# Designing a Minibinder Against RecX

The target is the bacterial regulatory protein RecX.

Target sequence: MLDDCEASGFINDKRYAELLVRSNIARGHGPIRIRQAIAQKGLTKDCIEAALIATDYDWFELAKAKAKAKAIKKYGVPKVTEVKGSQSRELIAKEKAKRVRFLLSQGFSYEQVIYALDYDPLEDNDD

Starting minibinder: SSDDDEDEIEQYVKDLIRILENNGNDDAVAKVRAAVEIRKSGDAEAAEEAIDILAKVYQDLLQNGGDEEALDAVAILMVLFILSQ

In silico complex, binder last:
Amino acid sequence: MLDDCEASGFINDKRYAELLVRSNIARGHGPIRIRQAIAQKGLTKDCIEAALIATDYDWFELAKAKAKAKAIKKYGVPKVTEVKGSQSRELIAKEKAKRVRFLLSQGFSYEQVIYALDYDPLEDNDD
Amino acid sequence: SSDDDEDEIEQYVKDLIRILENNGNDDAVAKVRAAVEIRKSGDAEAAEEAIDILAKVYQDLLQNGGDEEALDAVAILMVLFILSQ
Repeated sequence: MLDDCEASGFINDKRYAELLVRSNIARGHGPIRIRQAIAQKGLTKDCIEAALIATDYDWFELAKAKAKAKAIKKYGVPKVTEVKGSQSRELIAKEKAKRVRFLLSQGFSYEQVIYALDYDPLEDNDD
Repeated sequence: SSDDDEDEIEQYVKDLIRILENNGNDDAVAKVRAAVEIRKSGDAEAAEEAIDILAKVYQDLLQNGGDEEALDAVAILMVLFILSQ
């Protein structure tokens, strides 16, 4: 009932929720963390969801961009590492788990994290 | 995947459960066991459900101040499930 927020003087709540979404996006937070942050301000679930719809962010691309920026900042230009055998599977899993932990801590869903895990830093240099 | 891959996953499951039991987190243990059982069917929907359960365990640990070892172990198991699909 989006109109209920506007009809009862909740117009300020709608605007406030949208500002909180945009502020949290600028900090690199995903939708789970944003919902929690806005809920702590006492805004209703319907108001929060309307704000997420109205601001219309692509969470999958935001997760991917966040993972890319973190890898560059922490490790410099990303390296393609080829590791052989069963030891390589464990090493790959541990490295990917660091990225999973980072993105989950920022409040992205597992589907968004999986999408971001397919990031290949070298594909961004295809010029 | 190979029998060696499934043996590795089984060892990580045992390690994760041990960490969670030592922390007294019986709810997380139950969820990890459920995710492992669901994954056994081998179909893609079950694998996605199992990974979703582990993601929820991770979020619960994160919000409740779970230790770093538990958070690492859950994240590694999630990736092992993803890589085994």

All structures and changes in binding were predicted by computation, and none was checked experimentally.

## 1. Y58->F + E68->W + A75->L

Binder Y58, in helix 3, hydrogen-bonded to target R101 and lay against R101 and L104. In helix 4, E68 formed a salt bridge with R101, and A75 touched A97 and R101.

Computed binding went down, and no reliable binding mode emerged. Losing polar partners while adding bulk around R101 may have been responsible, but the three effects could not be separated.

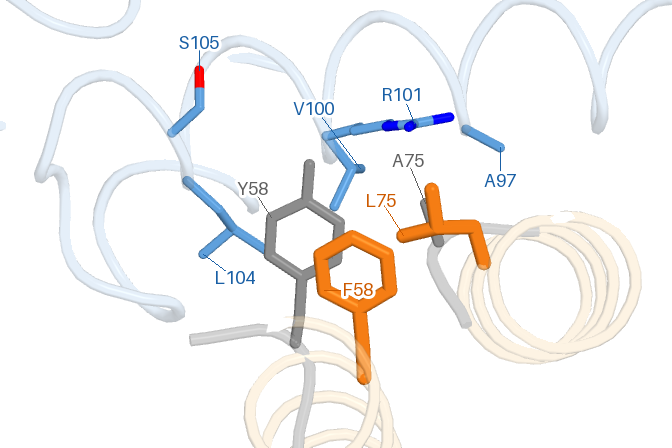
A75->L and Y58->F near target A97, R101 and L104, with old side chains gray, new ones orange and target residues blue. In every panel, a dashed line is a polar contact in that particular model; the description keeps to bonds found in a majority of the models.

## 2. D72->N

Binder D72, in helix 4, rested against target R101 and formed a salt bridge with it.

The substitution was predicted to weaken binding, leaving the binder's placement uncertain. Asparagine keeps roughly the shape of aspartate without its charge, so the charge pairing probably mattered.

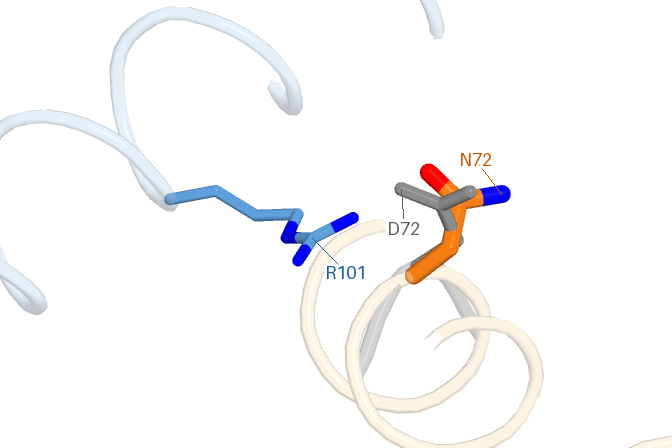
D72->N beside target R101, with the variant laid onto the earlier design's pose.

## 3. E68->S + L83->R

Binder E68 paired with target R101, while L83, at the far end of helix 4, contacted A93 and K96.

This variant was inferior by the score and had no dependable docked structure. Serine cannot form a salt bridge, and arginine might be repelled by target K96 and R89; either could have contributed. The starting design remained the best so far.

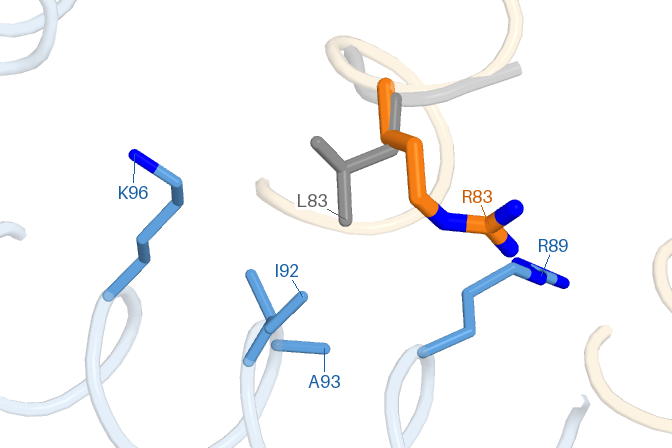
L83->R near target R89, A93 and K96, overlaid on the earlier design's pose.

## 4. Q59->W

In helix 3, binder Q59 hydrogen-bonded to the backbone of target L104.

Tryptophan was predicted to boost binding and was carried forward. It packed against target I32, R33 and G107, while new hydrogen bonds joined binder Y58 to target S105 and binder Q63 to target Q36. The broad ring apparently covered enough additional surface to outweigh the lost backbone bond.

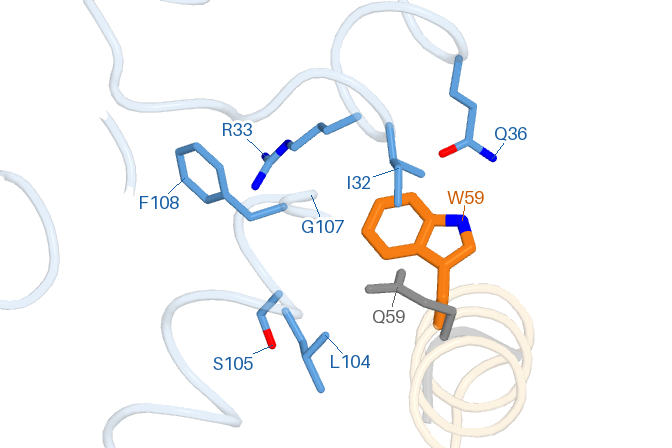
Q59->W among target I32, R33, L104 and G107.

## 5. W59->L

Binder W59 lay across target I32, R33 and G107.

With leucine there, computed binding fell sharply, and the complex could not be modelled with confidence. Hydrophobicity alone seemed insufficient: leucine offers neither the reach of tryptophan nor the hydrogen bonding of the original glutamine. W59 stayed.

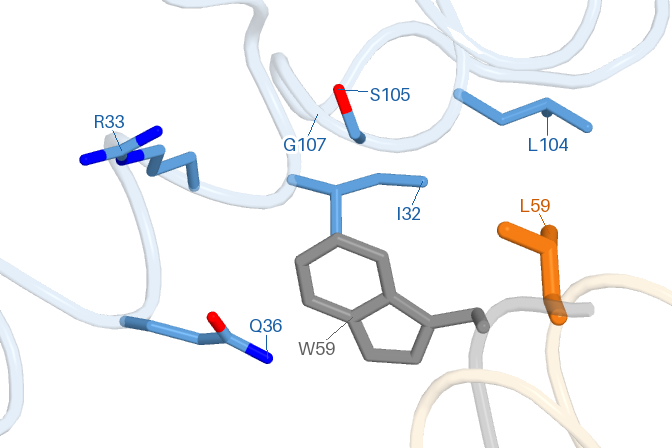
W59->L near target I32, R33 and G107.

## 6. M78->E

Binder M78, in helix 4, sat against target V100 and L104.

Glutamate was predicted to destabilize the complex severely, and no trustworthy arrangement was found. A carboxylate pressed against these nonpolar residues would give up water without gaining a partner, a likely reason for the drop.

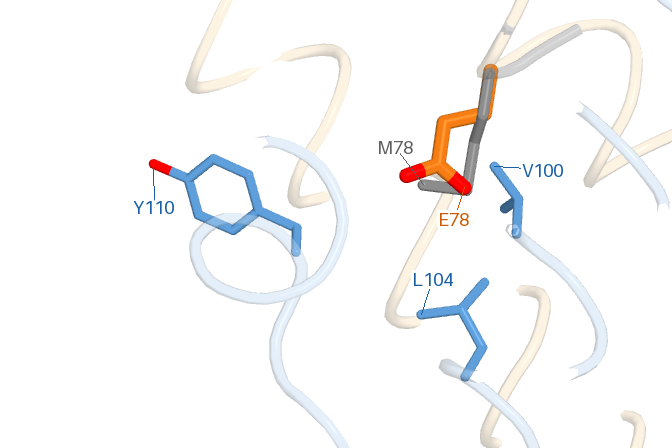
M78->E near target V100, L104 and Y110, superimposed on the earlier design's pose.

## 7. A44->R + D52->S + Y58->F

All three positions lay in binder helix 3. A44 had no persistent target contact, D52 touched Y110, and Y58 packed against R101 and L104 while hydrogen-bonding to R101 and S105.

Computed binding went up, making this the best design so far. R44 made no lasting contact, S52 still touched Y110, and F58 kept the packing without the hydrogen bonds. Binder L71 also regained contact with R101. No single substitution could be credited, but the tyrosine hydroxyl appeared dispensable here, suggesting that Y58->F alone did not account for the decline in variant 1.

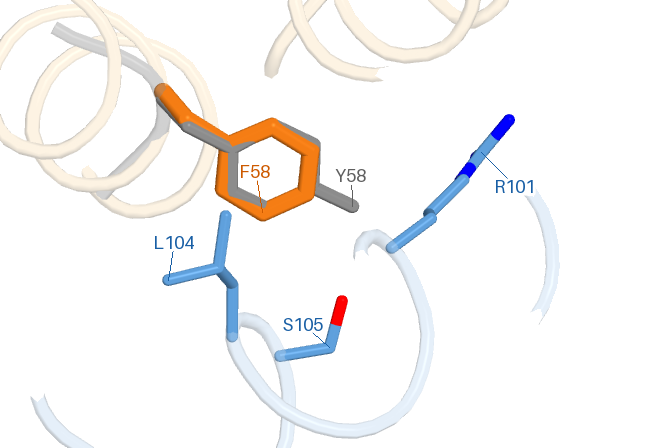
Y58->F beside target R101, L104 and S105.

## 8. V79->I

Binder V79, in helix 4, nestled among target A93, K96, A97 and V100.

Isoleucine was predicted to diminish binding greatly, and the binder had no well-defined position. The side chain grew by just one carbon, which suggested a tight site where extra bulk could hold the helices apart.

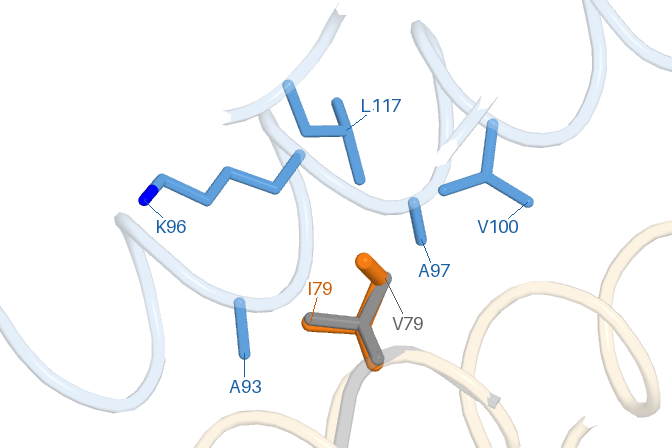
V79->I among target A93, K96, A97 and V100.

## 9. S52->F + L71->E

Binder S52 contacted target Y110, and L71, in helix 4, leaned on R101.

The pair was far inferior by the score and gave no credible bound structure. Phenylalanine may have crowded Y110, or glutamate may have sacrificed packing while adding charge near the binder's own E68 and D72. Neither was tested alone, and neither was kept.

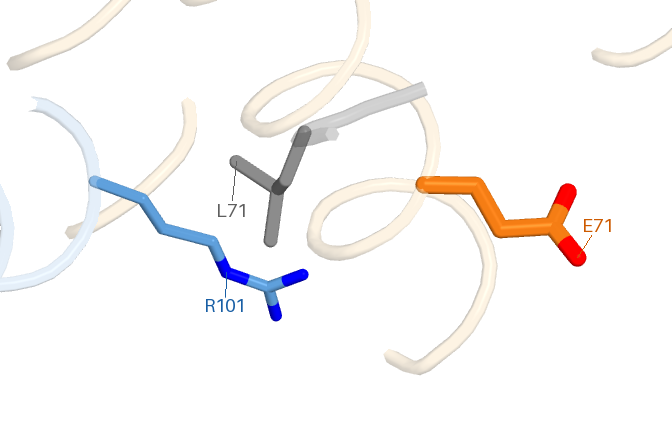
L71->E beside target R101, with the variant placed on the earlier design's pose.

## 10. L83->M

In the best design so far, binder L83 contacted only target K96.

Methionine was predicted to strengthen binding and was retained. It packed against target R89 and A93, and binder Y12 regained a hydrogen bond to target E90. A flexible, unbranched side chain may have fitted this edge of the interface more easily, without the positive charge introduced in variant 3.

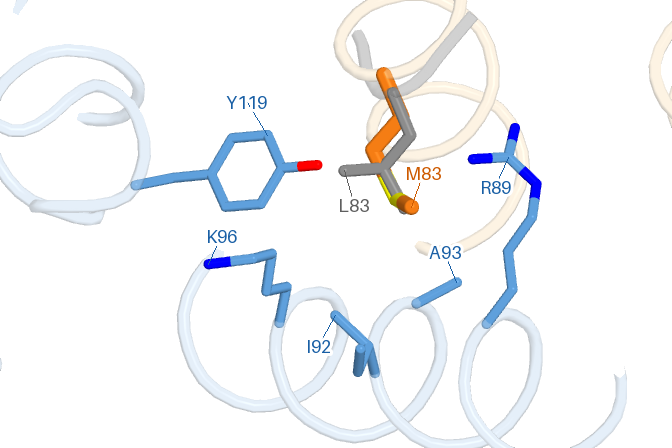
L83->M near target R89, A93 and K96.

## 11. Y12->W + M78->I + M83->Q

Binder Y12, in helix 1, hydrogen-bonded to target E90. M78 contacted V100 and L104, and M83 contacted R89 and A93.

Computed binding hardly moved, and the substitutions were not adopted. W12 had no stable target contact, I78 kept only V100, and Q83 merely grazed R89 and A93, while binder A75 gained contact with V100. The contacts did not explain why these losses cost so little. Position 78 at least tolerated another nonpolar residue in this combination, in contrast to glutamate.

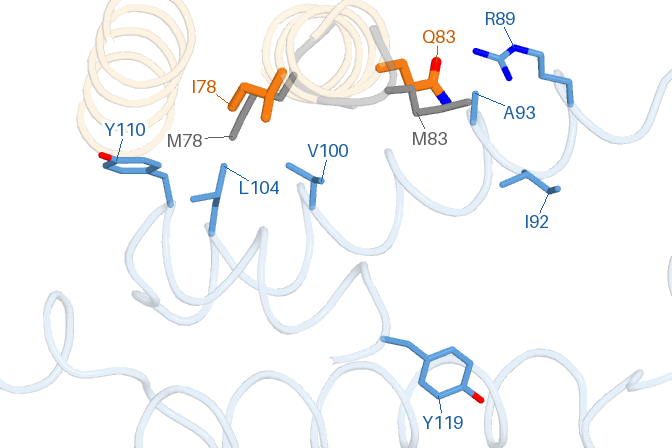
M83->Q and M78->I near target R89, A93, V100 and L104.

## 12. E8->D + I51->S + I76->L

Binder E8, in helix 1, lay close to the like-charged target E90. I51, in helix 3, touched Y110, and I76, in helix 4, touched A97.

The variant was about equal by the score and was set aside. D8 made no consistent contact, S51 still met Y110, and L76 reached A93, K94 and A97. Binder A55 and M78 also gained contact with Y110. Relieved repulsion and wider packing may have been offset by the smaller side chain at 51.

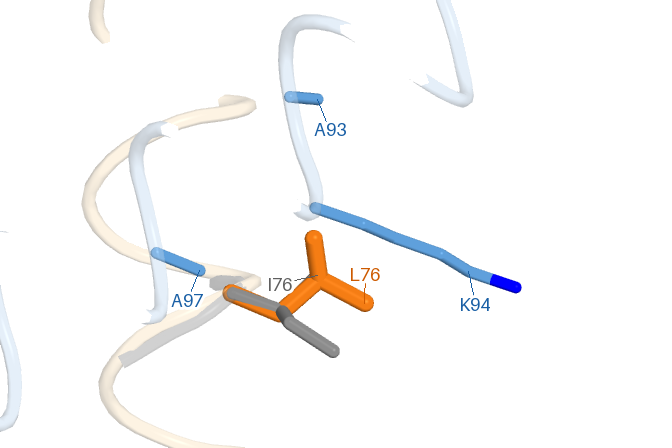
I76->L beside target A93, K94 and A97.

## 13. E48->H + I76->Y

Binder E48, in helix 3, only brushed target Y110, and I76 rested on A97.

Together, the substitutions were predicted to stabilize the complex, giving a new best design so far. H48 lightly touched Y110 and I114, and Y76 covered A93, K94 and A97. Binder I51 gained contact with I114, M83 gained K96, and A75 exchanged A97 for V100, while the bond from Y12 to target E90 disappeared.

The aromatic ring may have covered the target helix well. However, leucine had reached the same three residues in variant 12 without a net gain, and a contribution from H48 could not be excluded.

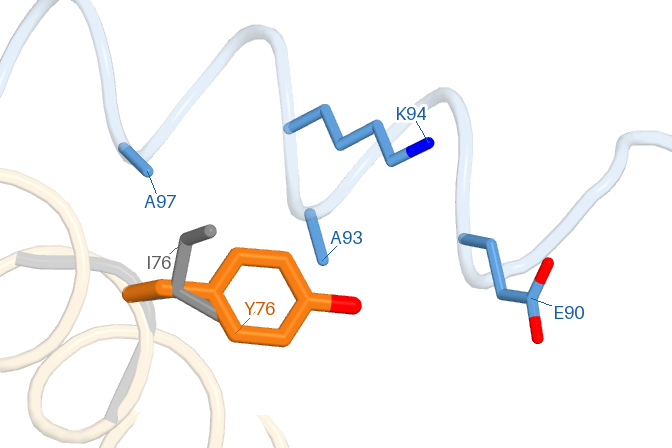
I76->Y near target E90, A93, K94 and A97.

## 14. V79->A

Binder V79 was surrounded by target A93, K96, A97 and V100.

Computed binding stayed roughly level, so valine was kept. A79 retained only K96 and A97, while binder H48 packed more closely against target I114. Taken with variant 8, this suggested that the site tolerated a small gap much better than extra bulk.

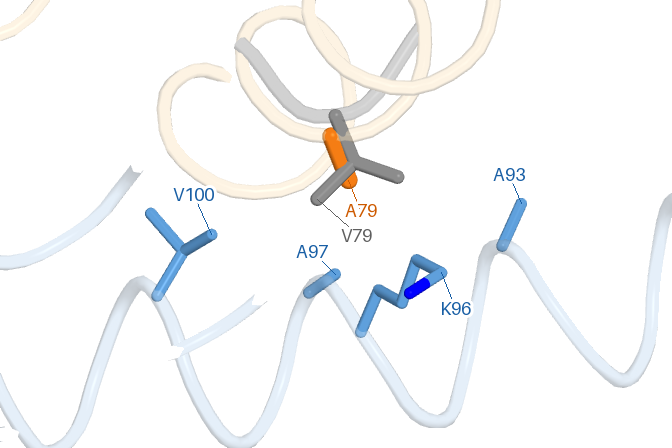
V79->A among target A93, K96, A97 and V100.

## 15. I51->L

Binder I51 packed against target Y110 and I114.

Leucine was predicted to leave binding essentially unchanged and was not carried forward. L51 kept Y110 but lost I114, and binder M83 lost target K96. Those contacts probably contributed little. Serine had also been accepted at 51 in variant 12, consistent with a permissive position.

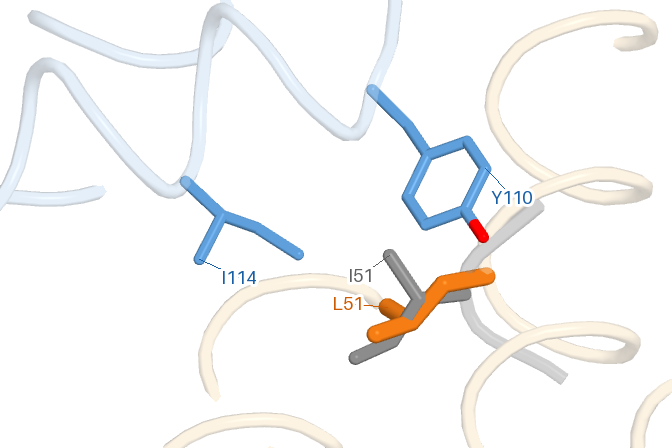
I51->L beside target Y110 and I114.

## 16. E68->D

Binder E68 formed a salt bridge with target R101.

By the score, aspartate was neither superior nor inferior, and E68 remained. D68 preserved the salt bridge, packed against R101 and added a hydrogen bond to it involving the backbone. Charge plausibly mattered more than length, although the tryptophan and serine that removed it earlier had been tested only alongside other substitutions.

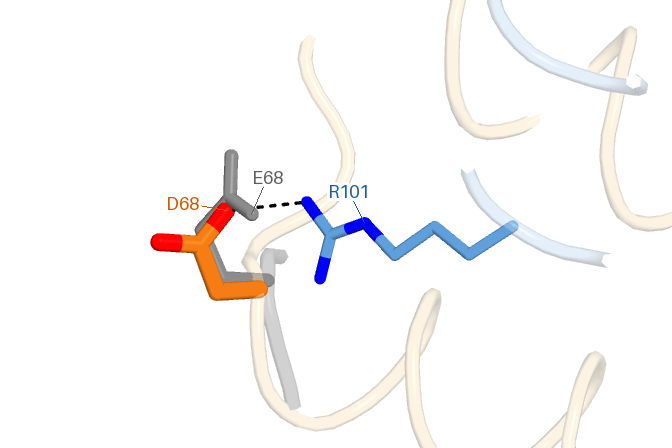
E68->D beside target R101.

## The resulting design

The best design overall was variant 13, carrying A44->R + E48->H + D52->S + Y58->F + Q59->W + I76->Y + L83->M. It was predicted to bind far more strongly than the starting design, with a confidently modelled interface.

Final sequence: SSDDDEDEIEQYVKDLIRILENNGNDDAVAKVRAAVEIRKSGDREAAHEAISILAKVFWDLLQNGGDEEALDAVAYLMVLFIMSQ

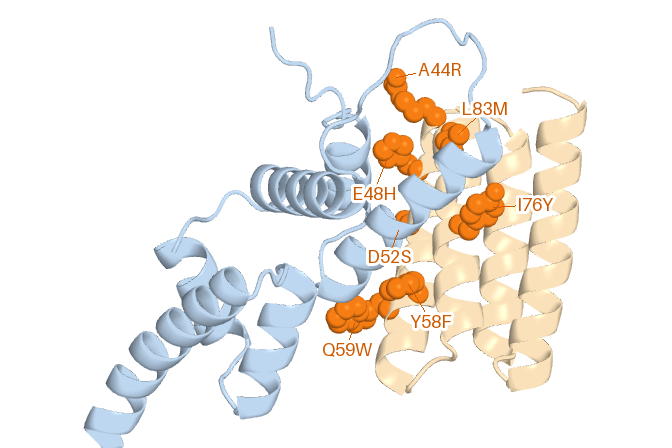
The whole final complex, with the target pale blue, the binder pale orange and side chains that differ from the start as orange spheres.

## What RecX wants from a binder

The predictions favored an interface carried mainly by binder helices 3 and 4. Around target R101, they favored aspartate at binder position 72 and either acidic residue at 68, with F58 and L71 providing packing. Tryptophan was preferred at 59, where it covered target I32, R33 and G107.

Along the target helix from R89 to L104, the preferred fit combined a nonpolar residue at binder position 78, valine or alanine at 79, and methionine at 83. Tyrosine at 76 and serine at 52 belonged to favorable combinations, though their separate contributions were unresolved. Positions 12 and 51 appeared more forgiving.

The predictions argued most clearly against removing the charge at 72, putting leucine at 59, placing an acid at 78 against target V100 and L104, and enlarging 79 even to isoleucine.